Mutating a Minibinder Against a DUF2063 Protein

The starting design is a 63-residue helical minibinder that lays its first and third helices against a largely helical surface of a DUF2063 domain-containing protein from Acinetobacter seifertii. All structures and binding effects described here are computational predictions, and none has been measured.

Target sequence, possibly one domain of the protein: WQQLLLEFFQKAKSRSPLYNDIYLEFREYLTEQQHPILQEYPWLAELLQFEWLELYLDTVEIEDVVLHENYAWQLTTKVWVLVYQYPVYTWTTLMTPEQVELLPGAVMVWRDEQDKVCIEQLSPLFAMLIEQLTQNITLTDHDIFTLIQSVLANLSESEIYLQIQELKNLLSRLQLIQTLHDFKEAQA

Starting binder sequence: MTREELIEEIKRLIEKFEKQGEERAAELLRNLLDEVENEPKEGSQILRMLVRTLAEIILDMQQ

Helix 3 of the binder supplies most of the interface. Its Leu47, Val51, Leu54, Ile58 and Leu59 meet a hydrophobic surface that includes the target's Phe9, Ile22, Leu44, Leu48, Trp52 and Leu55. Helix 1 rests Leu13 and Phe17 against the target's N-terminal helix. Salt bridges join binder Glu22 to target Lys13 and binder Arg52 to target Glu51. Each candidate is made from the running best, initially this design, and compared with it. Mutations always refer to the binder.

The first candidate, L54N+A55V, is predicted to impair binding severely. Both positions lie in helix 3, where Leu54 touches the target's Phe9 and Ala55 sits against its Glu51 and Trp52. The mutant has no reliable placement on the target, so its new contacts cannot be read. Asparagine brings a polar amide to a hydrophobic surface and valine adds bulk at a close approach, and either could be responsible.

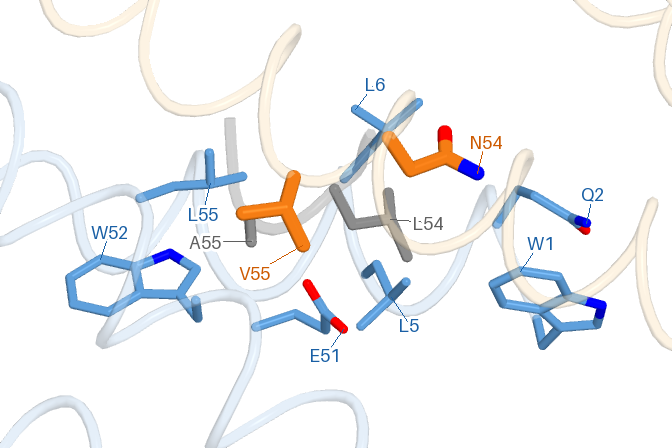
L54N+A55V with target Leu5, Leu6, Glu51 and Trp52, showing old side chains in gray, new ones in orange and target residues in blue. Dashes in these pictures mark polar contacts in a single prediction; some don't hold up in repeat predictions, and the text doesn't count them.

A55V alone is also predicted to impair binding severely. Again the model finds no convincing arrangement, so this mutation is damaging without L54N. Valine branches right beside the backbone and suits a helix less well than alanine, and it may fit poorly against the target's Glu51 and Trp52.

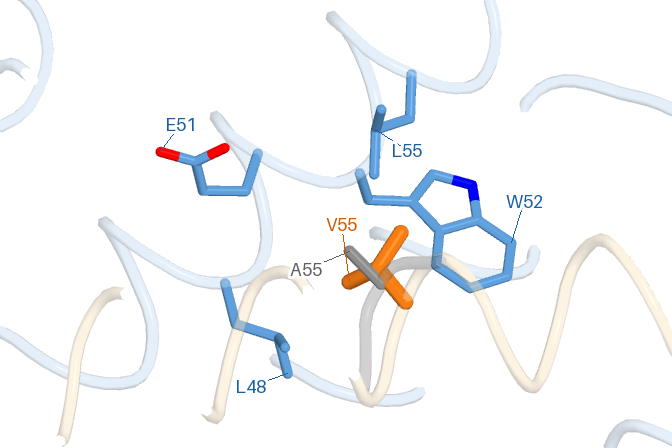
A55V beside target Leu48, Glu51, Trp52 and Leu55.

E42L+E56R is predicted to impair binding. The binder's Glu42, in the loop before helix 3, lies near the target's Glu98, and its Glu56, in the helix, touches the target's Leu55. Removing a repulsion between like charges looks helpful, but the resulting complex is too uncertain to show any benefit or to assign blame.

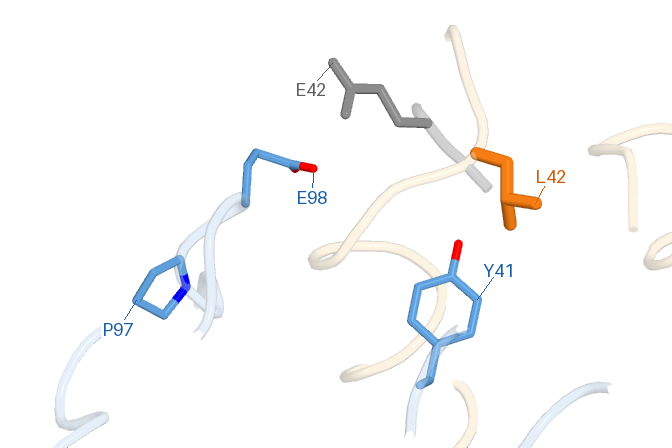
E42L with target Tyr41, Pro97 and Glu98.

With E22Q+Q63E, the prediction is again impaired binding. Neutral glutamine cannot keep the salt bridge from the binder's loop residue Glu22 to the target's Lys13, while Gln63, at the binder's C-terminus, only grazes target Thr59 and Val60. The lost charge pair is a plausible cause, though the mutant cannot be placed dependably and neither mutation is tested alone.

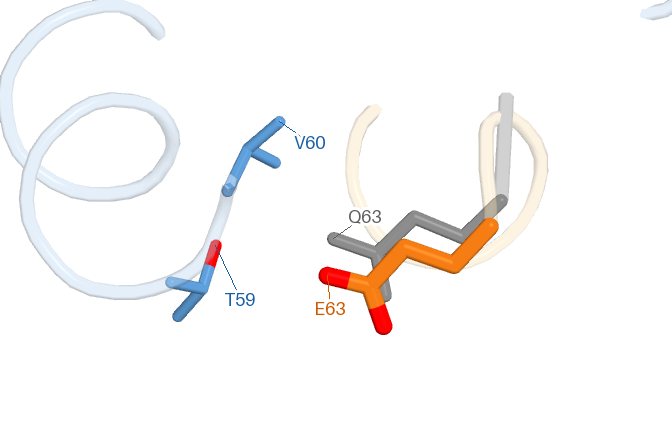
Q63E near target Thr59 and Val60, with the variant overlaid on the earlier design's position.

F17N+E22M is likewise predicted to impair binding. It replaces the helix 1 aromatic ring that covers the target's Leu6 and Phe9 with a small polar group, and it too removes the charge facing target Lys13. Either loss could matter, and no trustworthy structure emerges to separate them. The starting design remains the running best.

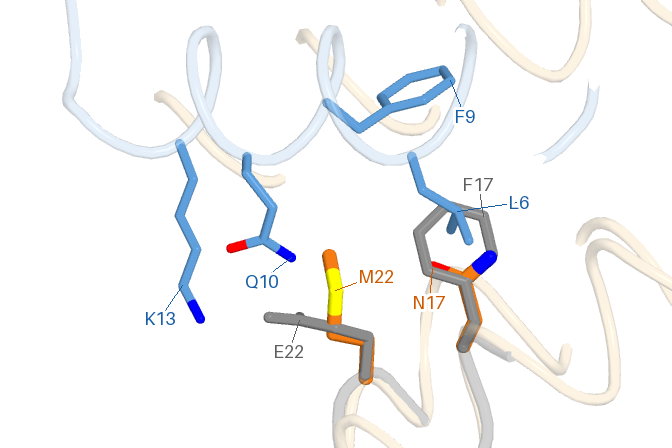
F17N+E22M overlaid on the earlier design's position, with target Leu6, Phe9, Gln10 and Lys13.

The candidate L13A+L47V+E56R is predicted to improve binding and becomes the running best. In helix 1, the smaller Ala13 keeps the target's Gln2 but lets go of Leu5. In helix 3, Val47 keeps the target's Tyr41 and trades Ile37 and Leu44 for Trp1 and Trp43, while Arg56 touches target Leu55 as glutamate did.

Other contacts shift as well. The binder's Leu6 reaches target Trp1, its Glu9 hydrogen bonds to the backbone of target Gln2, and its Glu22 meets target Phe9. Binder Gln62 leaves target Tyr19, and the repulsion involving binder Glu42 disappears. Shorter side chains may let the binder settle differently against the target's aromatic rings, but this comparison cannot credit any one mutation.

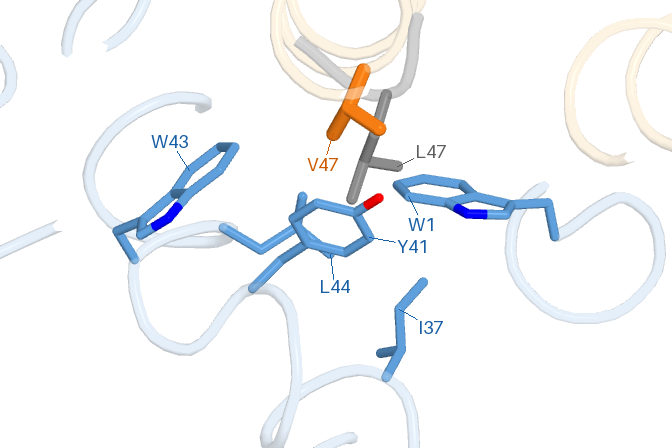
L47V among target Trp1, Ile37, Tyr41, Trp43 and Leu44.

R56Q+I58F+L59F, all in helix 3, is predicted to impair binding. Gln56 retains the contact with target Leu55. Phe58 keeps the target's Phe8, Ile22 and Leu48 but loses Trp52, and Phe59 adds target Thr59 and Val60 to the leucine's partners, Trp52, Leu55 and Tyr56. The rigid rings may fit this surface less well than the aliphatic side chains they replace, despite their longer reach.

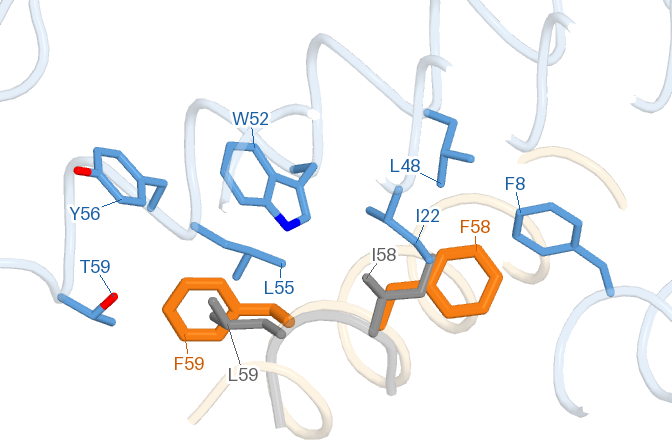
I58F+L59F with target Phe8, Ile22, Leu48, Trp52, Leu55 and Tyr56.

Impaired binding is also predicted for A55I+I58L. Ile55 extends beyond the target's Glu51 and Trp52 to Leu48 and Leu55, whereas Leu58 gives up Leu48 and Trp52 and retains Phe8 and Ile22. The binder's Arg48 loses a hydrogen bond to the backbone of target Thr92, and Glu42 again approaches target Glu98. Bulk at position 55 may displace the helix, although the reshaped side chain at 58 could contribute. This candidate still has a defined placement, unlike the valine mutants, so size alone does not explain position 55.

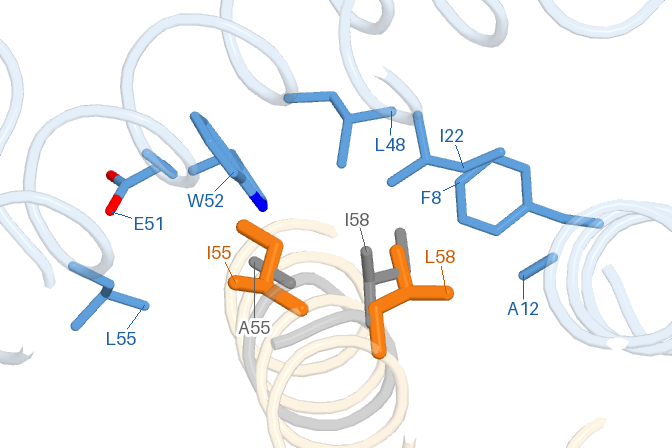
A55I+I58L with target Phe8, Ile22, Leu48, Glu51, Trp52 and Leu55.

On its own, L59F is predicted to impair binding. The ring keeps the target's Trp52 and Tyr56 and reaches Thr59 and Val60, but leaves Leu55. The neighboring binder residue, Ile58, also loses target Leu48 and Trp52. Phenylalanine seems to gain contact at the edge of the site while disturbing the fit nearer its center, which may also account for part of the R56Q+I58F+L59F result.

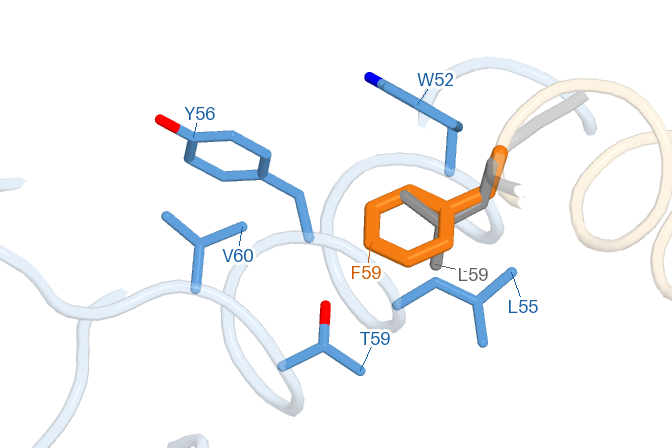
L59F beside target Trp52, Leu55, Tyr56, Thr59 and Val60.

The reversion A13L is predicted to leave binding about the same, and Ala13 is retained. Leucine regains the target's Leu5, and binder Leu54 and Ile58 return to target Phe9. In exchange, the contacts recently gained by binder Leu6, Glu9 and Glu22 vanish and the Glu42 repulsion returns. These changes appear to balance, suggesting that the earlier improvement owes more to L47V, E56R or both than to L13A.

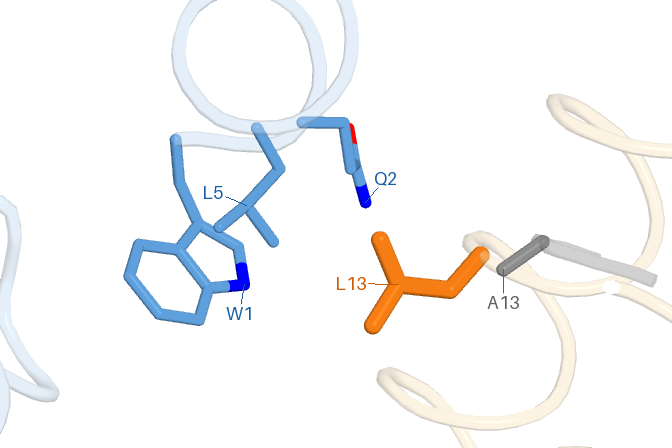
A13L with target Trp1, Gln2 and Leu5.

A13Q is predicted to impair binding severely. Alanine lies against the target's Gln2, and with glutamine there the model cannot settle on a bound arrangement. Since leucine is tolerated, bulk is an unlikely explanation. More probably, a polar amide is poorly accommodated so near the target's Leu5.

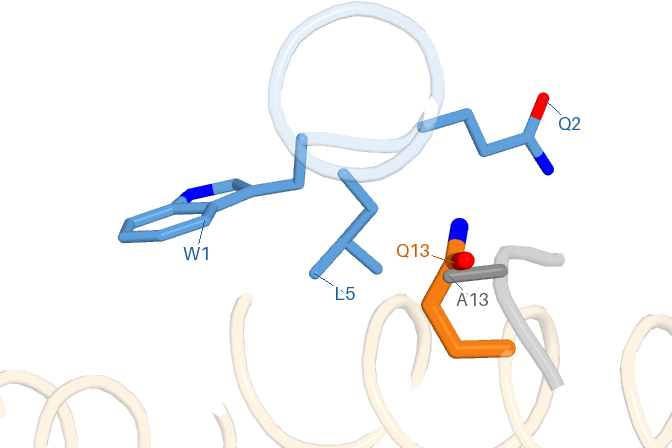
A13Q with target Trp1, Gln2 and Leu5.

For L50Q, the prediction is a severe impairment of binding. Leu50, in helix 3, makes hydrophobic contact with the target's Trp1 and Leu5, and its replacement leaves the binder's location uncertain. Burying an amide costs its hydrogen bonds to water, and this patch probably offers little in return.

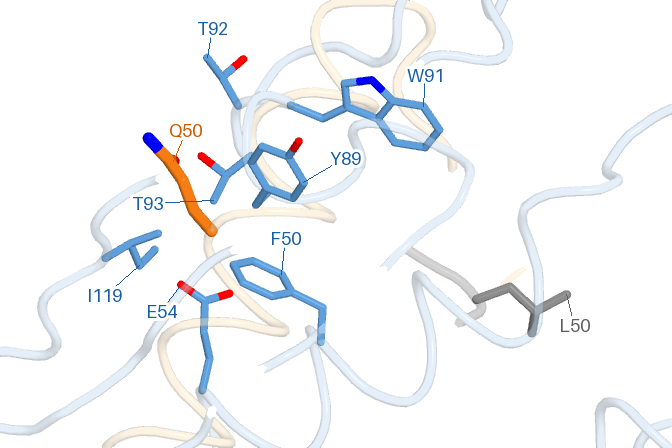
L50Q overlaid on the earlier design's position, with target Phe50, Glu54, Tyr89 and Trp91 among the residues drawn.

A55Y is predicted to impair binding severely as well. No credible complex results when a large aromatic ring replaces the methyl group facing the target's Glu51 and Trp52. Every candidate with a larger residue here fares worse than its parent, which suggests that alanine lets helix 3 lie close to the target.

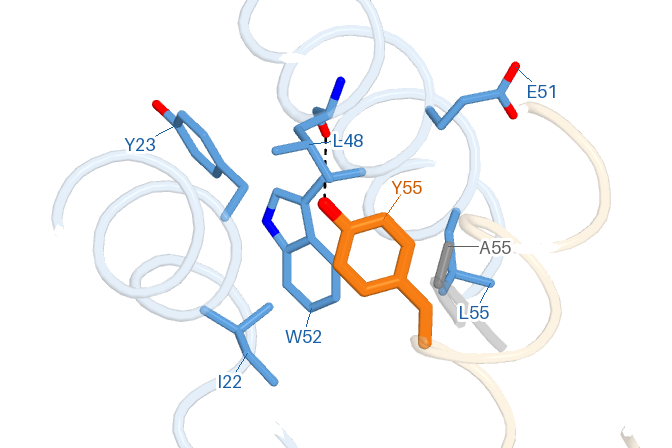
A55Y with target Ile22, Tyr23, Leu48, Glu51 and Trp52.

The pair E9I+V47A is predicted to impair binding severely. Isoleucine in helix 1 cannot make the glutamate's hydrogen bond to the backbone of target Gln2, and alanine in helix 3 offers less surface to target Trp1, Tyr41 and Trp43. The mutant's placement is unresolved. Because A13L loses that hydrogen bond at little cost, underfilling the aromatic site is a reasonable suspect, but the two effects are not separated.

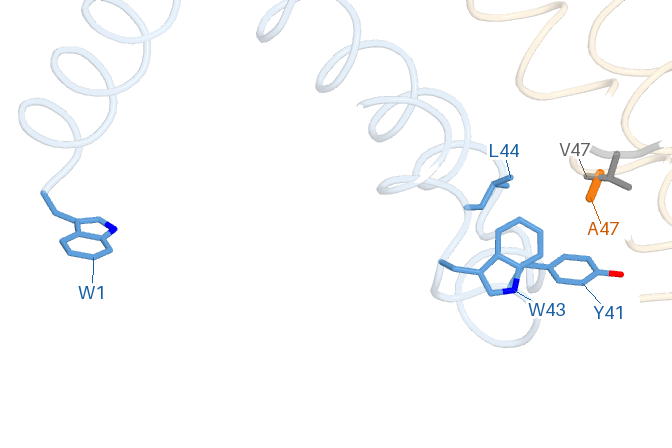
V47A among target Trp1, Tyr41, Trp43 and Leu44.

S44N is predicted to improve binding and becomes the running best. Ser44, near the start of helix 3, merely brushes the target's Thr96. Asparagine rests against target Trp43 and Glu98 and hydrogen bonds to the backbone of Pro97 and Glu98, while its own backbone also bonds to Glu98. Binder Leu6 loses target Trp1, and binder Arg48 loses target Trp91, but the new bonds apparently outweigh these losses. An amide likely suits this spot because the target's loop offers backbone groups to pair with.

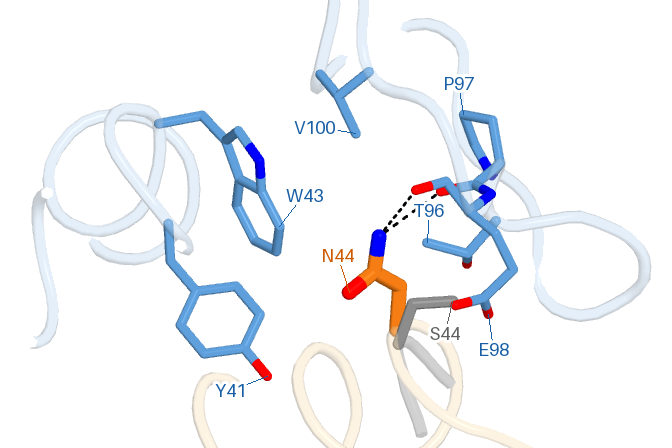
S44N with target Trp43, Thr96, Pro97 and Glu98.

K41L+R56Q is predicted to improve binding, and both mutations are carried forward. Neither lysine nor leucine at loop position 41 makes lasting contact with the target, and Gln56 touches target Leu55 just as arginine does. The contacts do not explain the gain, and neither mutation can claim it alone.

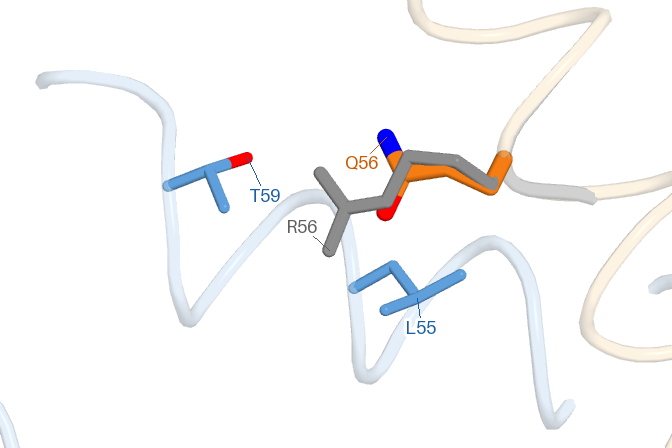
R56Q beside target Leu55 and Thr59.

This candidate is the best design overall. Relative to the start it carries L13A+K41L+S44N+L47V+E56Q, and it is predicted to bind far better, with a confidently modelled interface.

Final binder sequence: MTREELIEEIKRAIEKFEKQGEERAAELLRNLLDEVENEPLEGNQIVRMLVRTLAQIILDMQQ

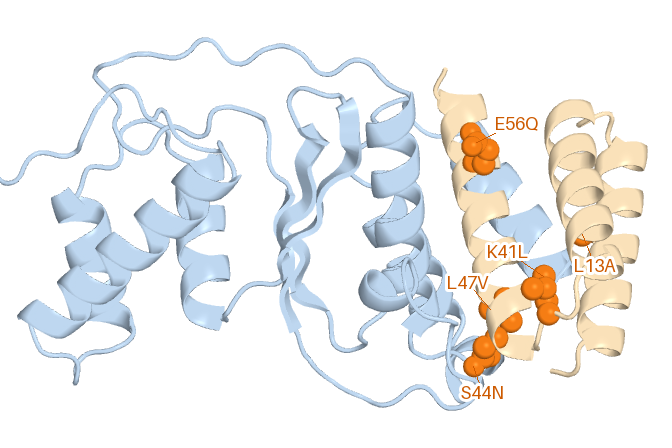
The whole final complex, with the target in pale blue, the binder in pale orange and side chains that differ from the start as orange spheres.

Against this target, the predictions favor a binder whose third helix presents a closely fitted aliphatic face. Val47 meets the target's Trp1, Tyr41 and Trp43, and Leu50 covers its Trp1 and Leu5. Val51, Leu54, Ile58 and Leu59 continue that face toward the target's Leu48, Phe8, Ile22 and Trp52. Position 55 does best as alanine and position 59 prefers leucine to phenylalanine. In helix 1, position 13 accepts alanine or leucine, and Phe17 covers the target's Leu5, Leu6 and Phe9.

Polar residues are favored where they have partners, most clearly Asn44 against the target's Pro97 and Glu98. The best design also keeps the salt bridges from binder Glu22 to target Lys13 and from binder Arg52 to target Glu51, although neither is tested in isolation. Position 56 appears to tolerate several polar side chains, with glutamine in the best design. The predictions argue against glutamine at 13 or 50 and larger residues at 55 or 59, and, less directly, against changing Phe17, Glu22 or Ile58 or shrinking Val47.